The target is a branched-chain amino acid transport system ATP-binding protein from Actinomycetota.

Target sequence: MLDVEGVSRSFGGVYAVQNVSLSVAEGEVRAIIGPNGAGKSTLFNLVGGHLTADSGTITYSGRPIDGASAHRRAHDGIATVFQGARIFRGMTARENVMVGAQPWTRHGFVAAALRLPRHRSEERAIREQAEHALERVGLADWADREAESLPLGQQRRLQVARALCSQPRLLLLDEPASGLRAGERTALAELIEDLRAGGLTMLLIEHDVRFVARLADRVTVLDLGQVIAEGTPQEVTSDKRVIKAYIGDEDEHARGH

Starting minibinder sequence: HDPLADAFQANVDSMSDDDFLELQRLHVKLKMAHRNGKSISDIQQQLVDLFIANGMPEKKAYRLAARMSRAALESVLESLAEEANQ

Predicted complex (target, then binder):
Amino acid sequence: MLDVEGVSRSFGGVYAVQNVSLSVAEGEVRAIIGPNGAGKSTLFNLVGGHLTADSGTITYSGRPIDGASAHRRAHDGIATVFQGARIFRGMTARENVMVGAQPWTRHGFVAAALRLPRHRSEERAIREQAEHALERVGLADWADREAESLPLGQQRRLQVARALCSQPRLLLLDEPASGLRAGERTALAELIEDLRAGGLTMLLIEHDVRFVARLADRVTVLDLGQVIAEGTPQEVTSDKRVIKAYIGDEDEHARGH
Amino acid sequence: HDPLADAFQANVDSMSDDDFLELQRLHVKLKMAHRNGKSISDIQQQLVDLFIANGMPEKKAYRLAARMSRAALESVLESLAEEANQ
């Protein structure tokens, strides 16, 4: 599905990622973990097309995508849920998801919005896609609630539902559990497991190897812009280099009290 | 053929990704307001403001917002008619 080979990106002479390689199989859930500043967001943006690599290649379903824009990658089935992506205030949950079902191209949108003869949208199909996505994330009963009134964990699942409306082949999730309470993290993990059981290929960024141990088929660990370990969650949690990288982060968090 | 549609296309093509997303949001709100029998006047004004911010002349922006609203209403009425036949 996705092949990242020898990818590097620098900012001001400092590599945010350096010679990073990973391969994600179709139907795989891959987690990218590491301490803050490890290069996770940079790698995520390189795959999504929001940054261009200095060197290396990225291949998607056997096709090079290194020069493809984020819009082109989205057209090809790569959907992204960014950390800090917001729900649309003043709109219901249903309305938020329906935005994700709108035509993705500017040309297609204009034709649909004016009902031009060759480019009519199918409004029933858009609403049905939104209903299905809401059901997939367990929000069907809240479809007509104002989205900003939902608890944060439900708002996070709403963002996933909006991304699912494009029927992606690859879903990119940027710290989807960030800021969630323990129960909300558990519910999100169950959603990701359900999506995996449905065969959706996913790449997700998280801090905490324990959170992703249940979810991921394989884990890639970044530290200082480089891959320091890769394997099953069990292999990664016992790797001394991984433990050492997280001791610094955990010690800083604990002492930051 | 259709100068207002051409102006709309040019306006949308010049939008930032954030403004294009806002346009998509307003379009959904417009359809749902029509569907629920709610006022559209604030939504139409937000569309006009977005078009003007992206370089459309004011009179044309008002004509475009009105045309979008009629198209949205027609789409909603067709959908409701299809639902009634099921």

All structures and binding outcomes here are computed predictions, not measurements.

## L21F and E74D

The binder's L21, in helix 2, rests against target F88, while E74, in helix 4, forms a salt bridge with target R115. Which way does predicted binding move with L21F and E74D?

Downward, so the starting design remains the current lead. F21 still meets F88, but D74 touches R115 without the salt bridge, and binder Q24 loses its hydrogen bond to the target backbone. Aspartate may be too short, though either change could be responsible.

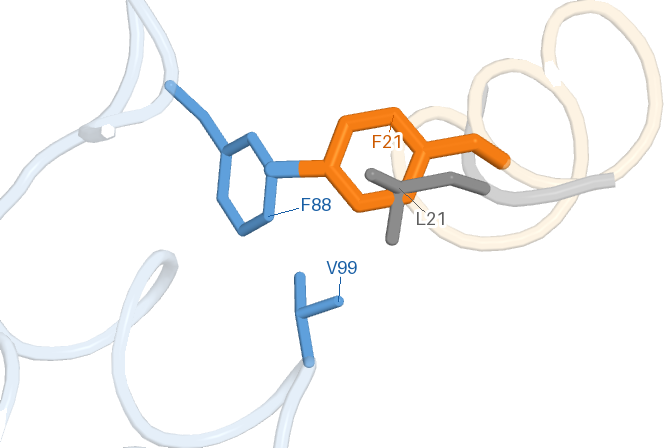
L21F beside target F88 and V99, with the old side chain gray, the new one orange and target residues blue. Here and below, any dashes link polar atoms that lie close in one sampled model; the text counts only contacts that most of the models share.

## M68H and S75Y

In helix 4, M68 grazes target A113 and L114, and S75 hydrogen-bonds to target R115. Is the binder improved by M68H and S75Y?

It appears not; modelled binding worsens. H68 lies against A113 and Y75 against R115, but helix 2 loses contacts with target F88, M91 and P103. Accommodating the new rings may shift the binder.

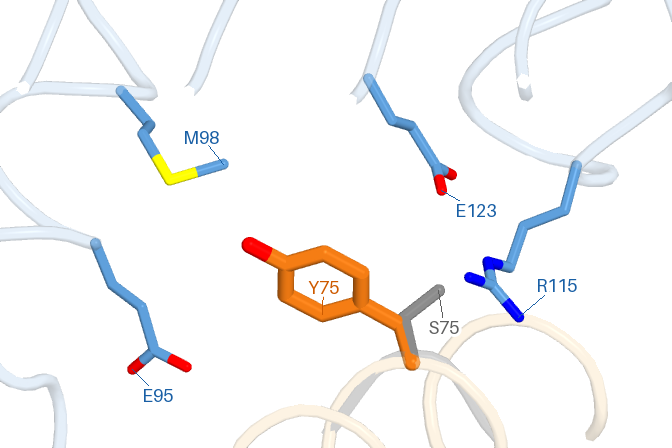
S75Y near target E95, M98, R115 and E123, with the old binder laid onto the new pose.

## Q24R and S75N

Q24, in helix 2, touches target F109 and hydrogen-bonds to the backbone of target P103, while S75 bonds to target R115. True or false: the variant with Q24R and S75N is predicted to bind less tightly than the current lead.

False; it is predicted to bind more tightly, and both changes carry forward. R24 contacts target V99 and F109, hydrogen-bonds to V99's backbone and uses its own backbone to bond with target Q102. N75 keeps the bond to R115 and adds packing. Arginine's reach plausibly helps, but asparagine may share the credit.

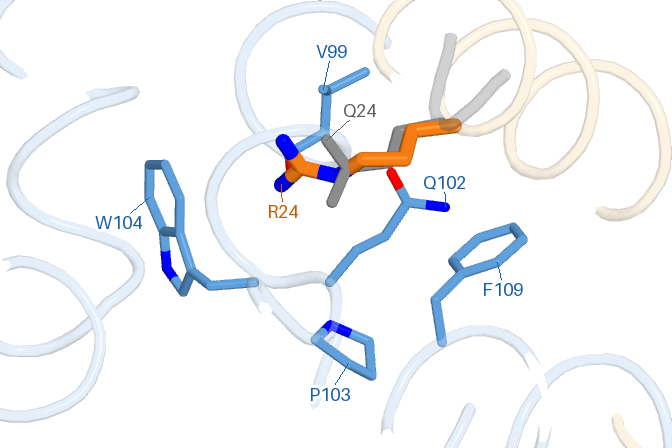
Q24R among target V99, Q102, P103, W104 and F109.

## R25V and K31R

In helix 2, R25 lies against target F88 and M91 and hydrogen-bonds to the backbone of target R89. Binder K31 forms a salt bridge with target E123. Would you expect R25V and K31R to improve binding or spoil it?

In the prediction they do neither, and neither is kept. V25 gives up the hydrogen bond but retains the packing and adds target V99, while R31 preserves the bridge. Extra nonpolar contact may offset the lost bond.

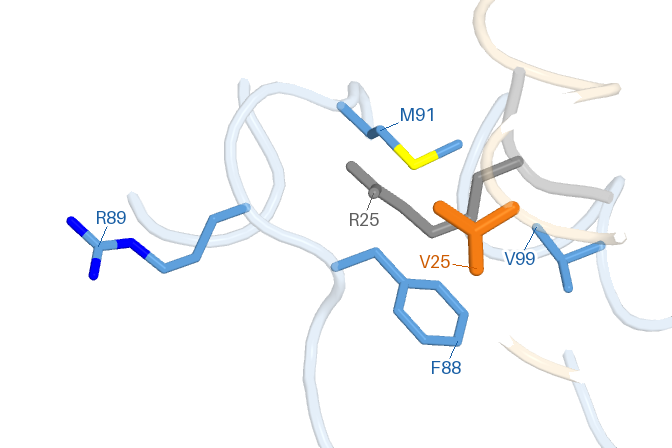
R25V beside target F88, R89, M91 and V99.

## F8Y and V28L

F8, in helix 1, covers target V110, A113 and L114. V28, in helix 2, nestles among target M91, E95, M98, V99 and Q102. Where does computed binding go with F8Y and V28L?

Sharply downward. Y8 keeps the same partners, but L28 loses V99 and Q102, and binder H27 loses its hydrogen bond to Q102. Leucine probably fits poorly in a space that suits compact valine, although tyrosine's hydroxyl could also carry a cost.

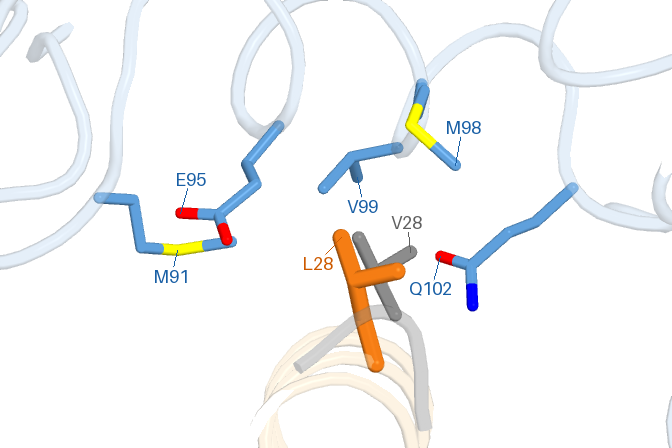
V28L among target M91, E95, M98, V99 and Q102.

## D13H and A71L

D13, in helix 1, only brushes target R106, while A71, in helix 4, sits against target L114 and R115. Do D13H and A71L make a better binder?

It appears not; predicted binding is about level, and the current lead stays. Both new residues keep their predecessors' partners, with a few contacts shifting elsewhere. Position 71 seems to have room for a larger side chain.

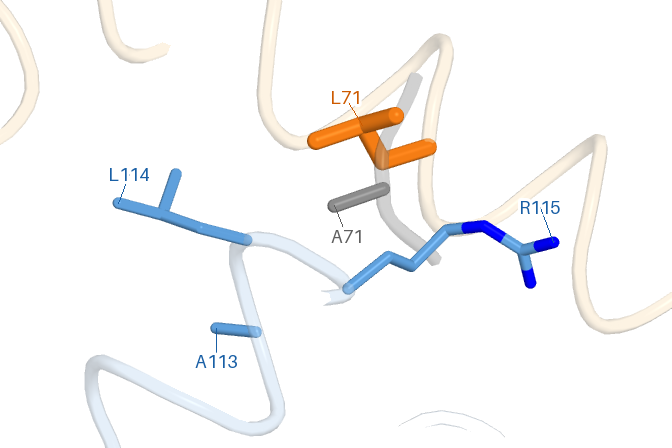
A71L beside target A113, L114 and R115.

## D17K, F20H and V76K

In helix 2, D17 touches target H71 and pairs with the positive charge of target R106, while F20 lies across target T105, R106 and F109. V76, in helix 4, skims target E123. True or false: D17K, F20H and V76K loosen predicted binding.

True. K17 loses the salt bridge, H20 loses T105, and K76 finds no lasting partner. A positive charge near R106 and a more polar ring at position 20 are both plausible causes.

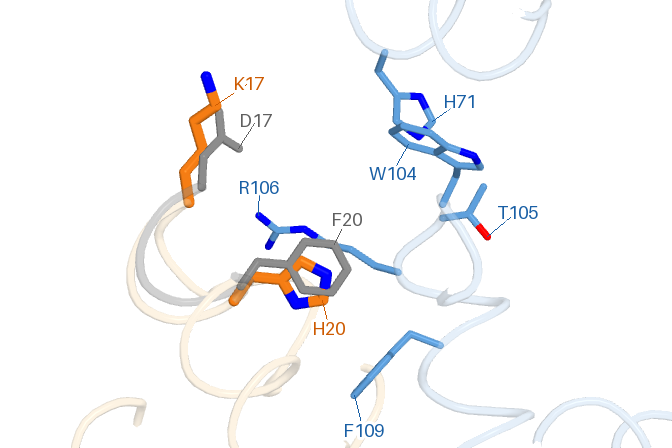
F20H and D17K near target H71, T105, R106 and F109.

## F8M, R24F and N75D

Binder F8 covers target V110, A113 and L114. Binder R24 hydrogen-bonds to target V99 and Q102, as N75 does to target R115. Would you say F8M, R24F and N75D help binding or harm it?

They are predicted to harm it greatly. M8 trades A113 for target F109, and D75 gains a salt bridge with R115. F24 still packs but makes neither hydrogen bond, and binder H27 releases Q102. Losing this polar network is a likely cause, though no change is tested alone.

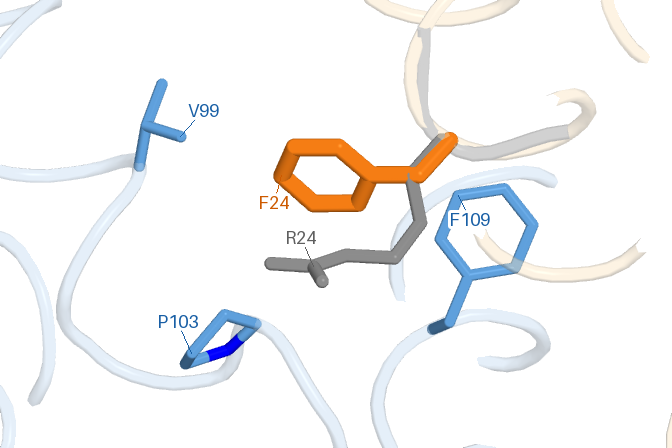
R24F beside target V99, P103 and F109, with the old binder laid onto the new pose.

## A5L, V28A and E82D

A5, in helix 1, touches target L116, V28 fills the site around target M98 and V99, and E82, in helix 4, scarcely reaches target R124. In which direction do A5L, V28A and E82D move modelled binding?

Far downward. The binder cannot be placed reliably on the target, so contacts cannot explain the result. One guess is that alanine leaves valine's site underfilled.

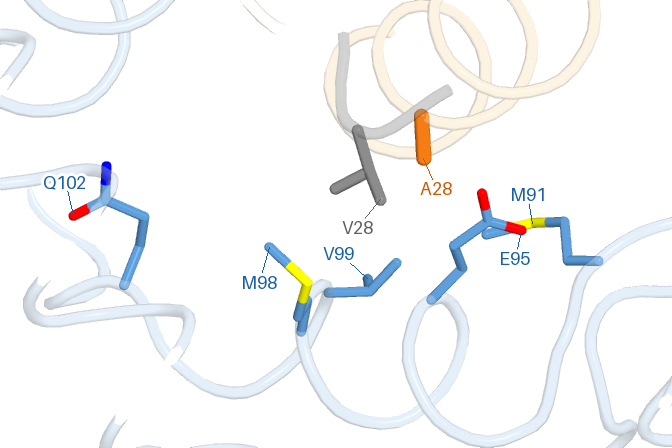
V28A with target M91, E95, M98, V99 and Q102.

## S16N, L23Y and M32H

S16, in a binder loop, grazes target R106. In helix 2, L23 meets target F109, and M32 lies along target E95 and M98. Is the design improved by S16N, L23Y and M32H?

It appears not; predicted binding is much weaker. N16 remains peripheral, Y23 hydrogen-bonds to F109's backbone, and H32 bonds to target G90 and E95 but leaves M98. Binder L21 and R25 also lose packing. The new polar bonds seem a poor exchange for nonpolar contact.

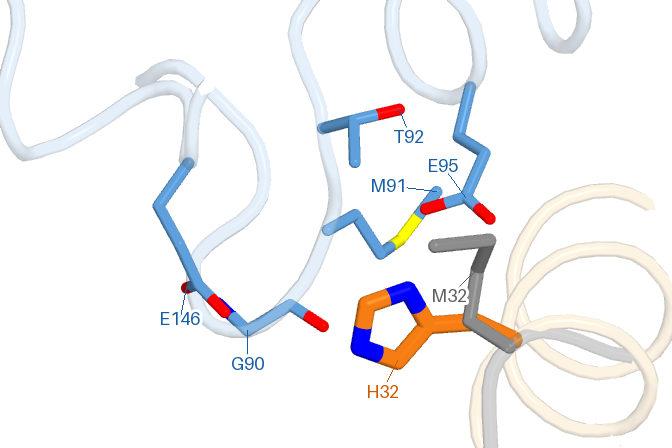
M32H near target G90, M91 and E95, with the old binder laid onto the new pose.

## D2L and N75L

D2, in the binder's opening loop, brushes target L116, and N75 hydrogen-bonds to target R115. True or false: the variant with D2L and N75L is expected to bind less tightly than the current lead.

False; computed binding is roughly equal, and the changes are not kept. L2 stays marginal, while L75 leans on R115 without a hydrogen bond, suggesting that this bond is dispensable.

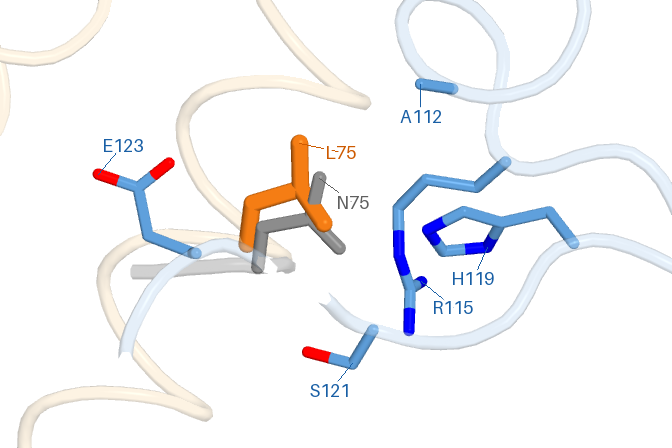
N75L among target A112, R115, H119, S121 and E123.

## F20A, R67W and E83D

Binder F20 spans target T105, R106 and F109. In helix 4, R67 touches target L114, and E83 forms a salt bridge with target R127. Do you think F20A, R67W and E83D improve binding or spoil it?

They spoil it in the prediction. W67 adds a hydrogen bond to L114's backbone and contact with target L116, and D83 keeps its bridge. However, A20 hardly reaches R106, and binder R24 and H27 lose their bonds to target Q102. Removing the phenyl ring probably outweighs the gains.

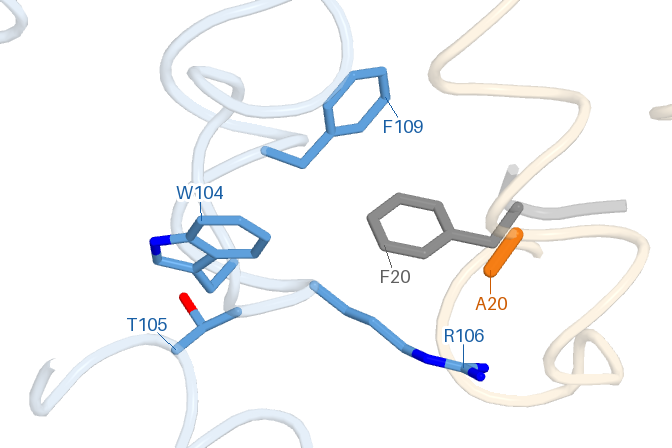
F20A beside target W104, T105, R106 and F109.

## L21A, V76R and E83D

Binder L21 rests on target F88, V76 skims target E123, and E83 pairs with target R127. Which way do L21A, V76R and E83D send predicted binding?

Downward. None of the new residues holds a steady contact, and binder R24 loses its bond to target V99. Trimming leucine may remove a support for helix 2, though the lost salt bridge could matter too.

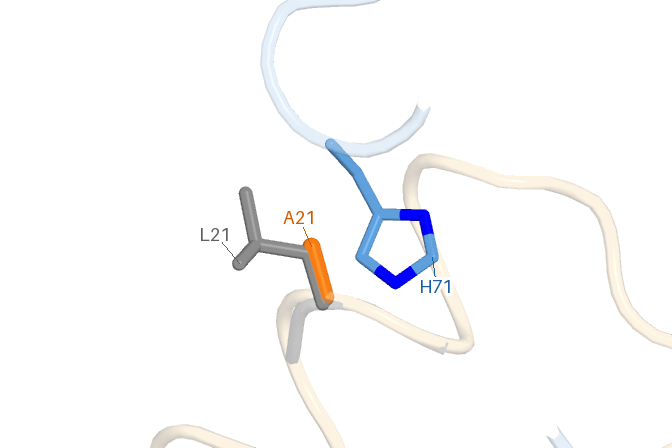
L21A with target H71, the old binder laid onto the new pose.

## R25M and V28Y

Binder R25 contacts target F88, R89 and M91, while V28 sits among target M91, E95, M98, V99 and Q102. Does the binder benefit from R25M and V28Y?

It appears not; modelled binding falls steeply. M25 retains only F88 and Y28 only M91, and binder L21 and R24 also lose contacts. Tyrosine is probably too bulky here and pries helix 2 away.

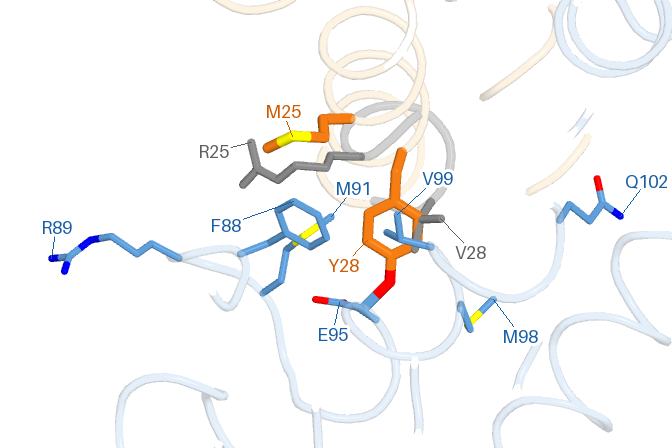
V28Y and R25M near target F88, M91, M98, V99 and Q102.

## A5L, L21F and E78D

Binder A5 touches target L116, L21 meets target F88, and E78, in helix 4, forms a salt bridge with target R115. True or false: A5L, L21F and E78D weaken computed binding.

True. L5 adds target L114 and D78 keeps the bridge, but F21 has no stable contact. Both variants containing L21F fare worse, which casts suspicion on that ring without isolating its effect.

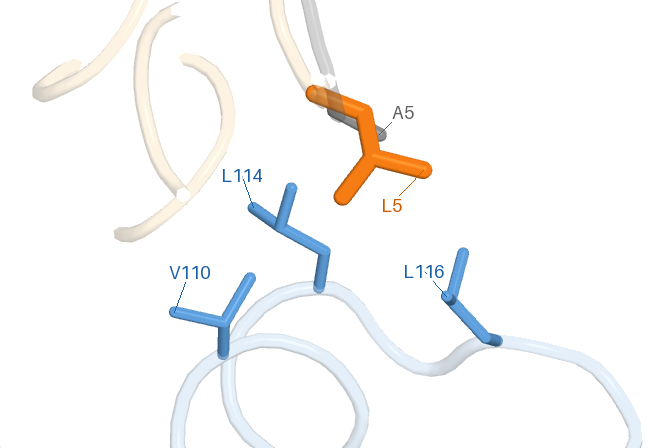
A5L beside target V110, L114 and L116.

## F8M, K31L and Q46G

Binder F8 covers target V110, A113 and L114, K31 pairs with target E123, and Q46, in helix 3, makes no steady target contact. Would you expect F8M, K31L and Q46G to strengthen binding or weaken it?

They are predicted to strengthen it greatly, and this variant becomes the current lead. M8 keeps V110 and L114, L31 touches E123 without a salt bridge, and G46 stays out of contact. Binder R35 now bridges to E123, while N75 gains target E122 and loses its hydrogen bond to target R115. Binder E74 also releases R115. Removing lysine may free E123 for R35, but the contacts do not establish which change drives so large a gain.

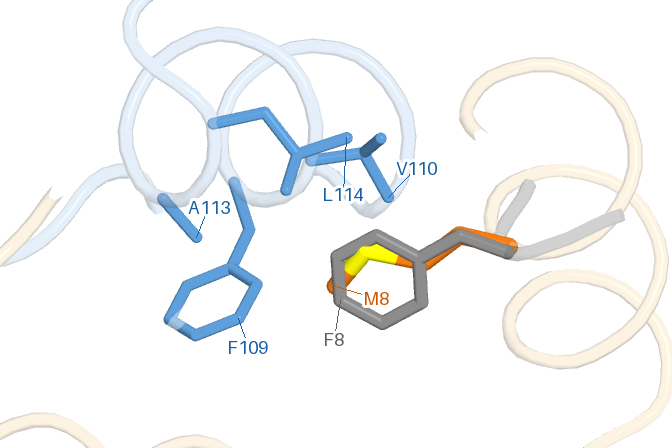
F8M beside target F109, V110, A113 and L114.

## What the predictions favor

The best design overall carries F8M, Q24R, K31L, Q46G and S75N. It is predicted to bind far better than the start, with a confidently modelled interface.

Final sequence: HDPLADAMQANVDSMSDDDFLELRRLHVKLLMAHRNGKSISDIQQGLVDLFIANGMPEKKAYRLAARMSRAALENVLESLAEEANQ

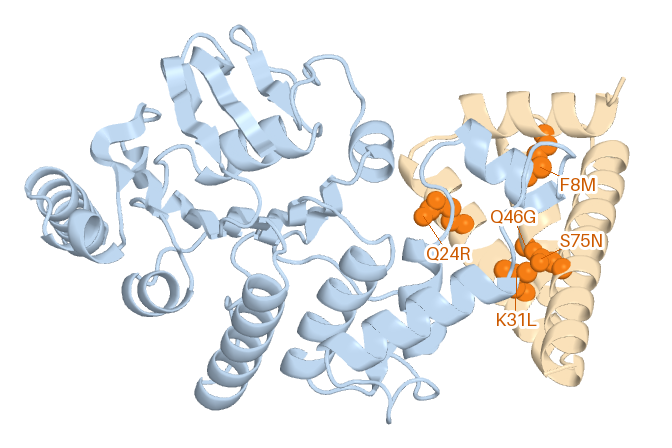
The whole final complex, with the target pale blue, the binder pale orange and side chains that differ from the start as orange spheres.

The predictions favor an interface centered on binder helix 2, although each preference is inferred from changes made in groups. Compact valine suits position 28, against target M98 and V99: variants with alanine, leucine or tyrosine there all fare far worse. Arginine suits position 24, reaching the target backbone while H27 bonds to target Q102. Around them, the favored binder keeps nonpolar F20, L21, L23 and M32, with acidic D17 facing target R106.

On the flanks, the predictions favor a nonpolar side chain at position 8 against target V110 and L114, leucine at 31 with R35 beside target E123, and acidic E78, E82 and E83 facing target R115, R124 and R127. Binder positions 71 and 75 appear to tolerate leucine. The changes to avoid are resizing V28, shrinking F20 or L21, putting phenylalanine at 21 or 24, and trading helix 2's nonpolar packing for new hydrogen bonds.